Scientist: The target is a J domain-containing protein from Frankia: MGAKPSLYEVLGVPPDATADQIRHAYRAAARRTHPDAGGSAPAFARVNVAYRVLGDPGLRRRYDLRLADPGRPRTAGPSHPPTGSHHPQAGPYPPGGPHSPGERQAPP

The starting design is a 77-residue minibinder: SPYARRLIALKSLRMQLVNLGFSKVKTFERQYKSLGISREDAIKVLKEAIVEAAASKDKEQQRNAKKLKKLLAKVQQ

This is the structural model for those sequences.
Amino acid sequence: MGAKPSLYEVLGVPPDATADQIRHAYRAAARRTHPDAGGSAPAFARVNVAYRVLGDPGLRRRYDLRLADPGRPRTAGPSHPPTGSHHPQAGPYPPGGPHSPGERQAPP
Amino acid sequence: SPYARRLIALKSLRMQLVNLGFSKVKTFERQYKSLGISREDAIKVLKEAIVEAAASKDKEQQRNAKKLKKLLAKVQQ
């Protein structure tokens, strides 16, 4: 496994895990990595980031869409948001649109 | 945005409190300080976490609400 782990792999669950499974996995991983239990602060932080995304249905859906995008740049780095995160696609969400499909080419 | 980062930090603390149920003051202080959250904001979030955990259908969150109430009493002494 040479690539950086997915948020699912950080929690030790499959990508089709239910919300309950993700919550239970989060608790187990968080307790294991907690500095009070002899874990490391960086590991605990990674677990908390993973659950912040996967424990929220909207954020999870957006994360899953990014995983499915084969054109996603690896060098932009899952751990390095691009400088200036704002792409020239600040194309406009038209005034009548209830949301923007920023998922086309706008990784965070 | 500094505002968005603040909201993310507050949500992260609330998420940890509800799911993990810290019982010790020093654990709570370490966590909110590591997230850059003031003591005043952390206490507000703790009160919110108690309400959320107590209303949860999840039995472990319900048990955590009791732990968090004891933590709040200790923090406010």

Where do they meet?

Colleague: The binder's first helix lies against the target's Tyr26, Ala30, Phe44, Asn48, Tyr51 and Arg52. Its second helix reaches the target's loop at Asp36, while binder residues Asp58 and Glu60 face the target's Arg23, Arg27 and Arg31. All structures and binding outcomes here are computed, not measured. Each mutant is built on the incumbent, the best design so far, and compared with it.

Scientist: Does Ile8Met leave the binder's affinity intact?

Colleague: No, predicted affinity drops. Ile8, in the first helix, packs against the target's Arg52, whereas methionine only grazes it. A flexible, unbranched chain probably holds that contact less well.

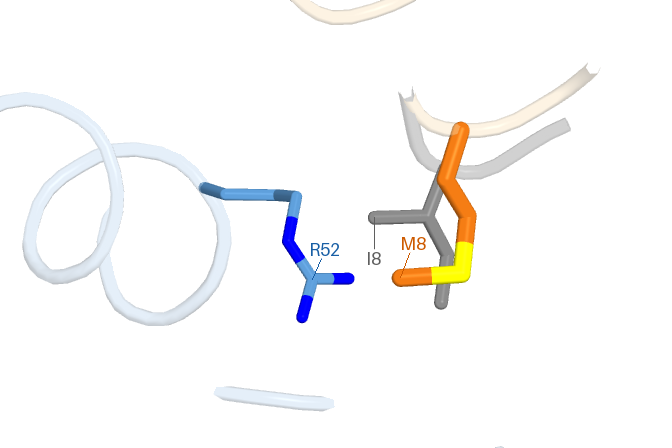
Ile8Met beside the target's Arg52, with the old side chain gray, the new one orange and target residues blue. Only one of the repeated predictions is pictured each time, with dashes for its possible hydrogen bonds; a bond that most other predictions lack is treated as absent in the text.

Scientist: Is it correct that Glu60Asp with Gln61Lys outperforms the incumbent?

Colleague: Incorrect; it is predicted to underperform badly. In the fourth helix, Glu60 forms salt bridges with the target's Arg27 and Arg31, and Gln61 skims Arg23 and Arg27. The mutant has no reliable placement. Shortening the acid and putting a positive charge near arginines could both hurt.

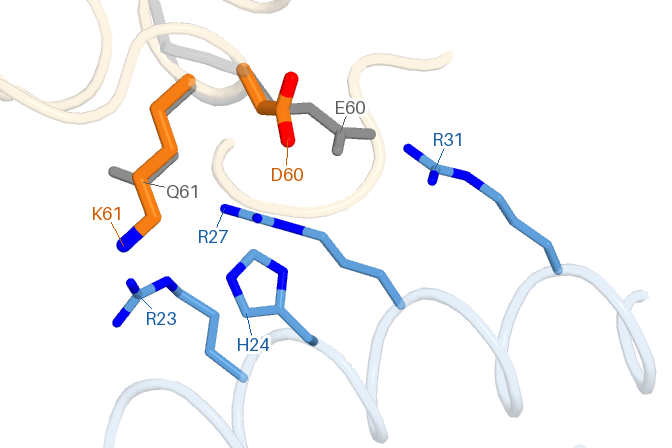
Glu60Asp and Gln61Lys, laid onto the earlier pose, with target Arg23, His24, Arg27 and Arg31.

Scientist: True or false: Ser12Asp strengthens binding.

Colleague: True, predicted binding improves. Ser12, in the first helix, has no lasting target contact, but aspartate forms a salt bridge with the target's Arg52, the likely source of the gain. The binder's Asp58 also picks up packing against target Arg23. This mutant becomes the incumbent.

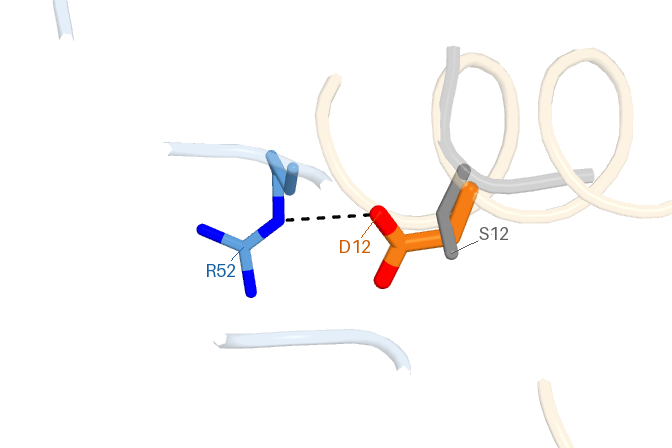
Ser12Asp with the target's Arg52.

Scientist: With Lys11Tyr and Asn19Ile, is binding tightened or loosened?

Colleague: Greatly loosened, by the look of the prediction. Lys11 pairs with the target's Asp56, and Asn19 packs on target Tyr26 and makes a backbone hydrogen bond with Arg27. The substitutions remove a charge and a polar amide from the first helix, but with no dependable pose, neither can be singled out.

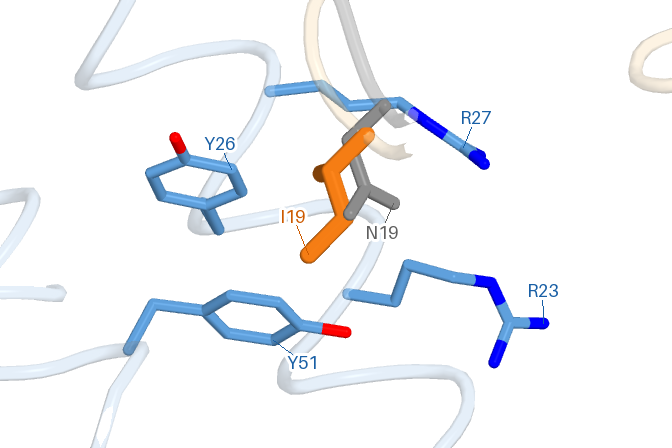
Asn19Ile, laid onto the earlier pose, with target Arg23, Tyr26, Arg27 and Tyr51.

Scientist: After Gln31Ile and Glu60Lys, does binding go down?

Colleague: Yes, predicted binding falls sharply. Gln31, in the second helix, rests on the target's Phe44, while isoleucine merely brushes target His34. Lys60 still packs on the target's Arg27 but loses the salt bridges to Arg27 and Arg31. Charge reversal is a plausible cause, though it isn't tested alone.

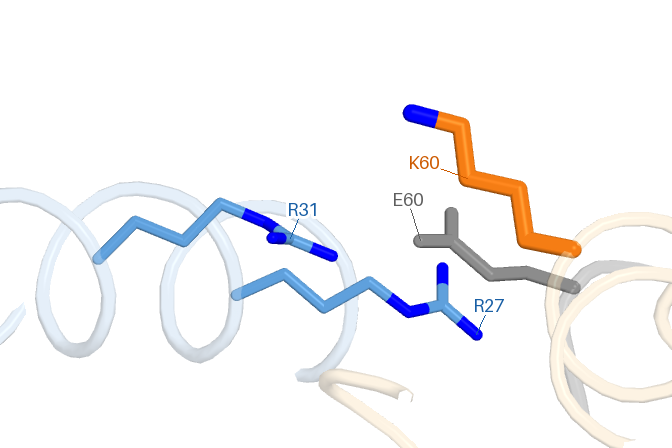
Glu60Lys with the target's Arg27 and Arg31.

Scientist: Does affinity survive Gln16Phe?

Colleague: No, predicted affinity drops steeply. Gln16, in the first helix, packs against the target's Phe44 and Asn48; phenylalanine keeps only Phe44. The binder's Met15 also loses Asn48, and its Leu20 trades Phe44 for target Arg31. The bulky ring seems to unsettle its neighbours.

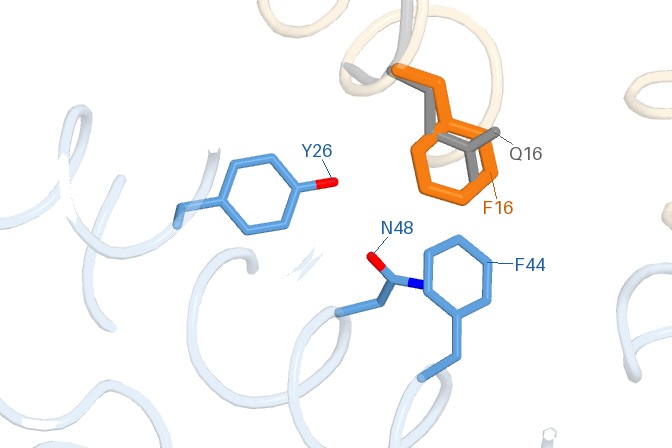
Gln16Phe with target Tyr26, Phe44 and Asn48, the old binder laid onto the new pose.

Scientist: Is it correct that Glu40Ser, Ala42Gly and Gln61Glu together beat the incumbent?

Colleague: Correct; they are predicted to outperform it. Positions 40 and 42, in the third helix, have no stable target contact before or after. Position 61 goes from a glancing touch to a salt bridge with the target's Arg27, although binder Leu20 and Asp58 lose some packing. The bridge is an appealing explanation, but the substitutions arrive together, and all three carry forward.

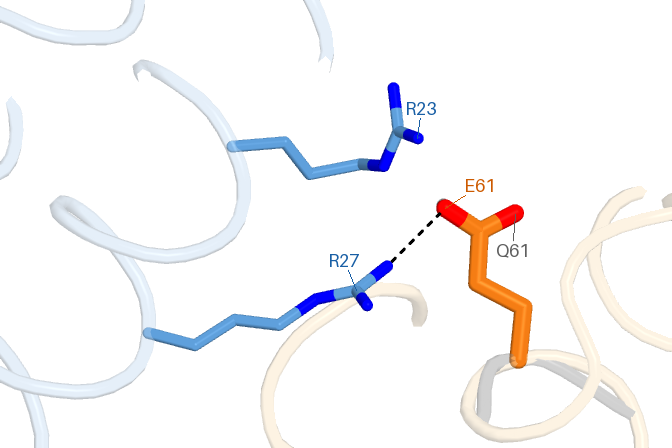
Gln61Glu with target Arg23 and Arg27, the old binder laid onto the new pose.

Scientist: True or false: Asp12Tyr strengthens binding.

Colleague: False; predicted binding gets much weaker. Tyrosine packs on the target's Asn48 and Arg52 and hydrogen-bonds to the Val49 backbone, but gives up the Arg52 salt bridge. The binder's Gln16 and Phe22 also come away from target Phe44 and His34, respectively. The added contacts apparently don't compensate.

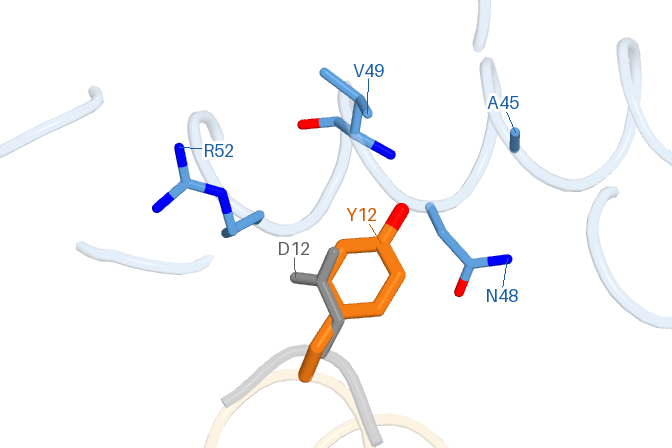
Asp12Tyr with the target's Ala45, Asn48, Val49 and Arg52.

Scientist: Does Asp12His tighten or loosen binding?

Colleague: It loosens it considerably in the model. Histidine lies against the target's Arg52 without a salt bridge. Binder Lys11 also loses its pairing with target Asp56, and binder Gln16 again leaves Phe44. Position 12 seems to suit a small acid better than a ring.

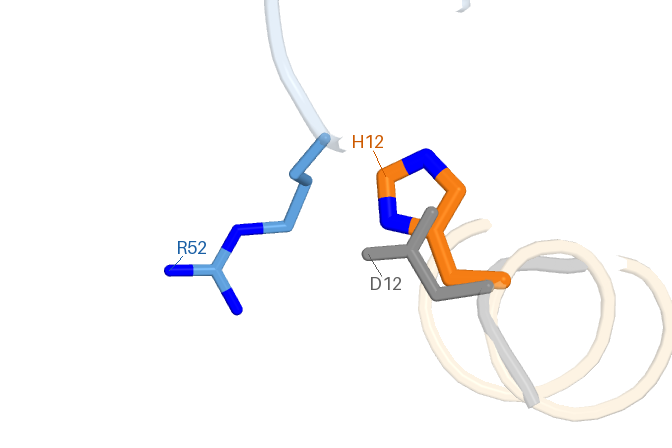
Asp12His with target Arg52, the old binder laid onto the new pose.

Scientist: Does binding go down after Ala4Ser and Glu61Arg?

Colleague: Yes, it is predicted to go down. Position 4, in the first helix, makes no consistent contact either way. Arg61 gains a hydrogen bond to the target's Tyr51, but replaces the Arg27 salt bridge with a positive charge near Arg23 and Arg27. Binder Asn19 also loses a hydrogen bond to Arg27. Repulsion may contribute, though it isn't isolated.

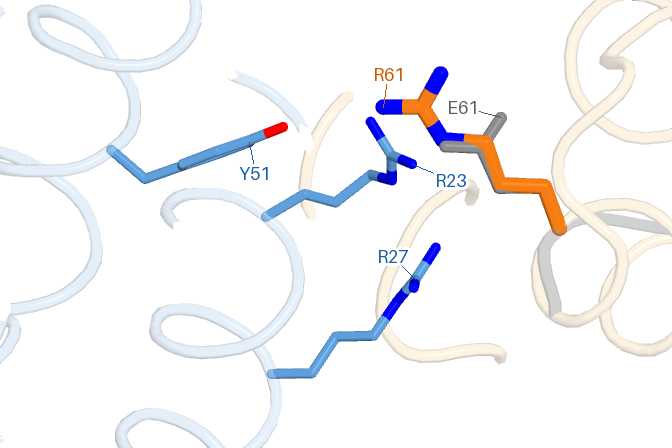
Glu61Arg with target Arg23, Arg27 and Tyr51, the old binder laid onto the new pose.

Scientist: Does Leu20Tyr leave affinity intact?

Colleague: No, computed affinity drops heavily. Leu20, at the end of the first helix, sits against the target's Ala30 and Phe44. Tyrosine keeps Ala30 but reaches Arg31 and His34 instead of Phe44. Its longer, polar-tipped side chain probably fits this hydrophobic patch poorly.

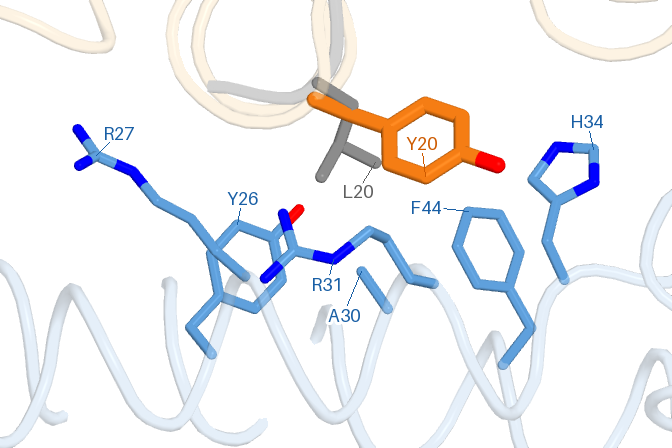
Leu20Tyr among the target's Tyr26, Arg27, Ala30, Arg31, His34 and Phe44.

Scientist: Would it be correct to say Gln16Glu outperforms the incumbent?

Colleague: Incorrect; it underperforms in the prediction. Glutamate keeps the packing on the target's Phe44 and Asn48 and even adds a hydrogen bond to Asn48, so the contacts don't explain the loss. Partly burying a charge beside an aromatic ring might be the cost.

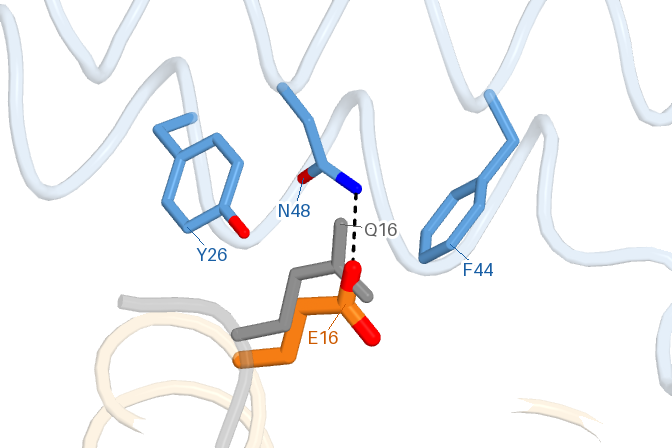
Gln16Glu with the target's Tyr26, Phe44 and Asn48.

Scientist: True or false: combining Asn19Leu, Asp58Phe and Glu61Asp strengthens binding.

Colleague: False; modelled binding is far weaker, and the binder sits differently. In the incumbent, Asn19 hydrogen-bonds to the target's Arg27 and Arg31, the loop residue Asp58 pairs with Arg23 and Arg27, and Glu61 pairs with Arg27. Now Leu19 lies on target Arg62 and Tyr63, Phe58 grazes Leu65, and Asp61 pairs with Arg62. Disrupting so much of the polar network may dislodge the binder.

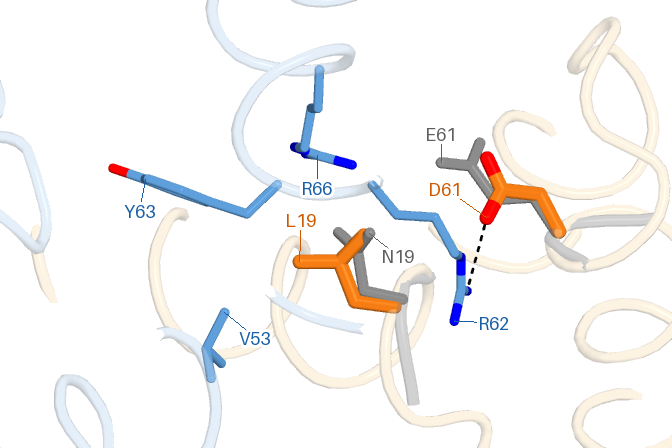
Asn19Leu and Glu61Asp with target Val53, Arg62, Tyr63 and Arg66, the old binder laid onto the new pose.

Scientist: With Asp12Ala, Gln31Glu and Asp58Glu, is binding tighter or looser?

Colleague: Much looser, going by the prediction. Glu31 keeps the packing on the target's Phe44, and Glu58 keeps the salt bridges to Arg23 and Arg27. Ala12, however, hardly reaches target Arg52. That lost bridge fits the other results at position 12, though the glutamates may contribute too.

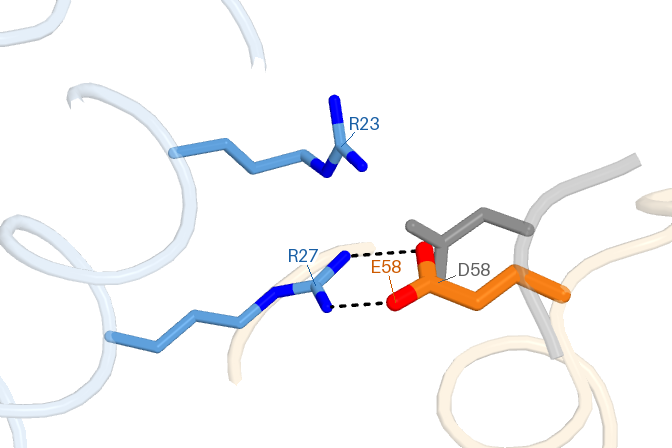
Asp58Glu with the target's Arg23 and Arg27.

Scientist: After Ile8Thr, does binding go down?

Colleague: No, predicted binding stays about level, and the incumbent keeps Ile8. Threonine packs on the target's Arg52 as isoleucine does. Both branch at the beta carbon, unlike methionine, so shape may matter more here than hydrophobicity.

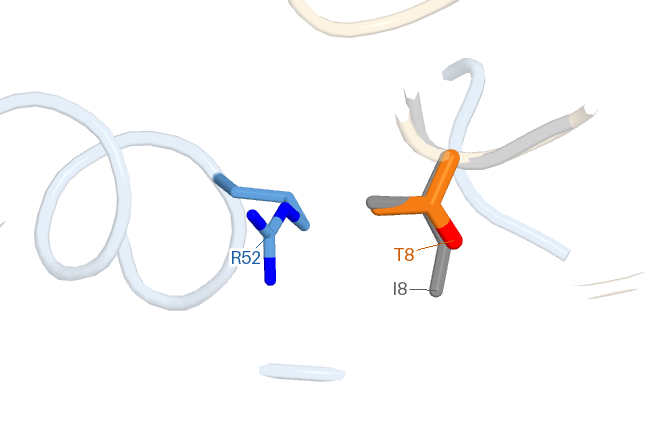
Ile8Thr with target Arg52, the old binder laid onto the new pose.

Scientist: Is affinity intact with Leu20Lys, Asp58Gly and Glu61Asp?

Colleague: No, predicted affinity plunges, and no trustworthy pose emerges. A charge replaces the leucine that covers the target's Ala30 and Phe44, the acid bridging Arg23 and Arg27 disappears, and another Arg27 partner is shortened. Any of these could be responsible.

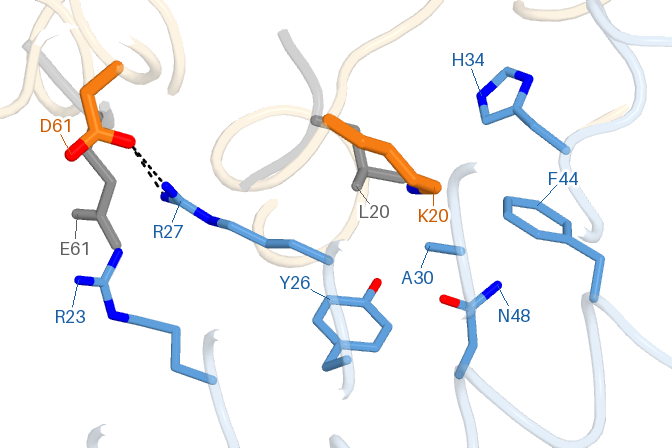
Leu20Lys and Glu61Asp with the target's Arg23, Tyr26, Arg27, Ala30, His34, Phe44 and Asn48.

Scientist: Is it correct that Phe22Tyr with Lys67Thr outperforms the incumbent?

Colleague: Correct; it is predicted to do better. Phe22, in the loop after the first helix, packs on the target's His34. Tyrosine preserves that and adds a hydrogen bond, while binder Gln16 loses contact with target Asn48. Position 67, in the fourth helix, has no persistent contact either way. The hydroxyl may explain the gain, but it isn't tested separately, and both substitutions join the incumbent.

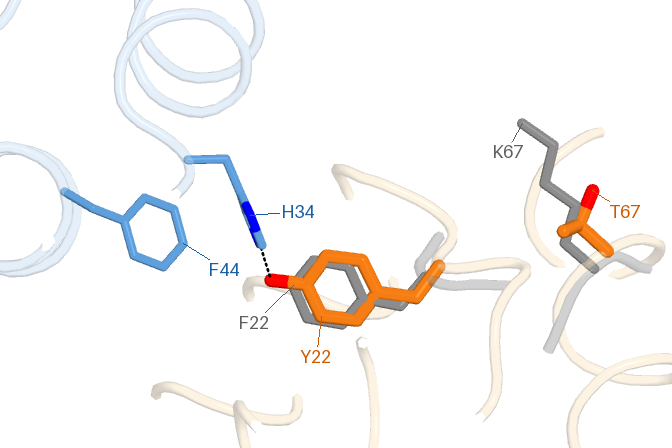
Phe22Tyr and Lys67Thr with the target's His34 and Phe44.

Scientist: True or false: Leu20Phe with Gln31Met strengthens binding.

Colleague: False; predicted binding weakens greatly, and the pose shifts. Phe20 keeps the target's Ala30 and Arg31 and gains Tyr26 and Arg27, but loses Phe44. Gln31 rests on target His34 in this incumbent, whereas methionine only brushes Tyr93. Binder Tyr22 loses His34 too. As with tyrosine, a ring at position 20 may be too bulky, though the methionine complicates that reading.

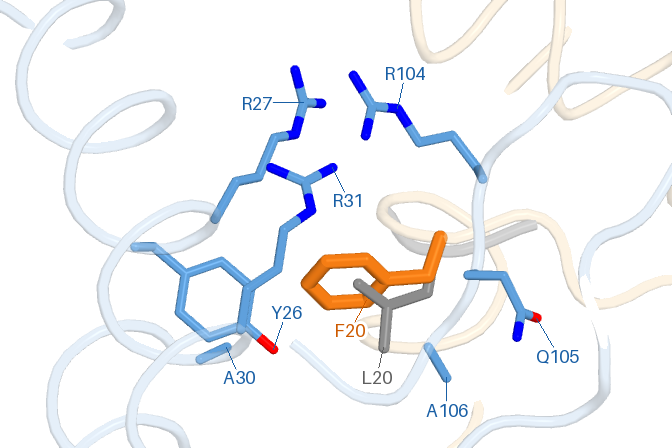
Leu20Phe with target Tyr26, Arg27, Ala30, Arg31, Arg104, Gln105 and Ala106, the old binder laid onto the new pose.

Scientist: With Leu20Val, Arg30His and Glu61Arg, is binding tightened or loosened?

Colleague: Strongly loosened in the model, again with a shifted pose. Val20 touches the target's Tyr26 and Ala30 but not Arg31 or Phe44. His30, in the second helix, loses arginine's salt bridge to target Asp36, and Arg61 puts like charge beside target Arg27. Binder Asn19 and Tyr22 lose their hydrogen bonds as well. The blame can't be apportioned.

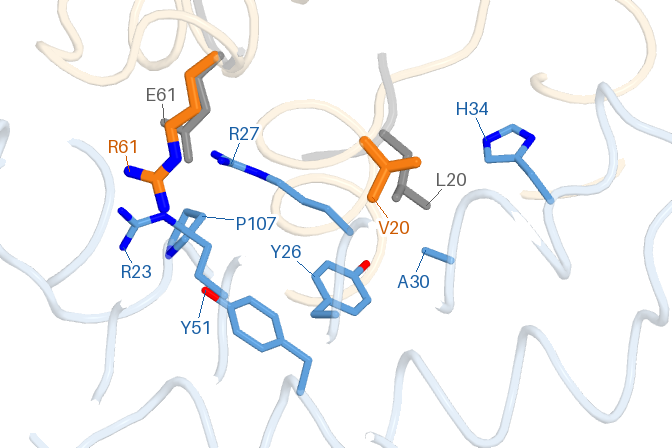
Leu20Val and Glu61Arg with target Arg23, Tyr26, Arg27, Ala30, His34, Tyr51 and Pro107, the old binder laid onto the new pose.

Scientist: Which design comes out best overall?

Colleague: The one carrying Ser12Asp, Phe22Tyr, Glu40Ser, Ala42Gly, Gln61Glu and Lys67Thr. It is predicted to bind far better than the start, with a confidently modelled interface. Its sequence is: SPYARRLIALKDLRMQLVNLGYSKVKTFERQYKSLGISRSDGIKVLKEAIVEAAASKDKEEQRNAKTLKKLLAKVQQ

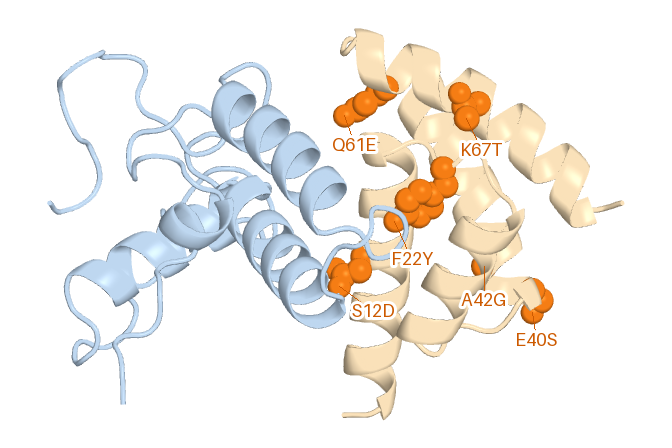
The final complex, with the target pale blue, the binder pale orange and side chains that differ from the start as orange spheres.

Scientist: So what does this target want from a binder?

Colleague: The predictions favor acids facing its arginines: binder Asp12 at Arg52, and binder Asp58, Glu60 and Glu61 at the cluster of Arg23, Arg27 and Arg31. Asp12 has the cleanest support, since it improves predicted binding on its own. The binder's Arg30 supplies the opposite charge for the target's Asp36.

Between those charged sites, they favor a close fit along the binder's first helix: a beta-branched residue at 8, neutral glutamine at 16 against target Phe44, hydrogen-bonding asparagine at 19, and leucine at 20 over target Ala30 and Phe44. Binder Met15 packs on target Asn48, Tyr51 and Arg52, but is never varied. At the target's His34, the preferred design offers Gln31 and Tyr22, whose ring both packs and carries a hydrogen-bonding hydroxyl.

The predictions argue against rings at binder positions 12, 16 and 20, an acid at 16 and, on evidence from combined substitutions only, positive charge at 60 or 61. They also warn against prizing a new contact that costs an existing salt bridge or disturbs the packing around the target's Phe44.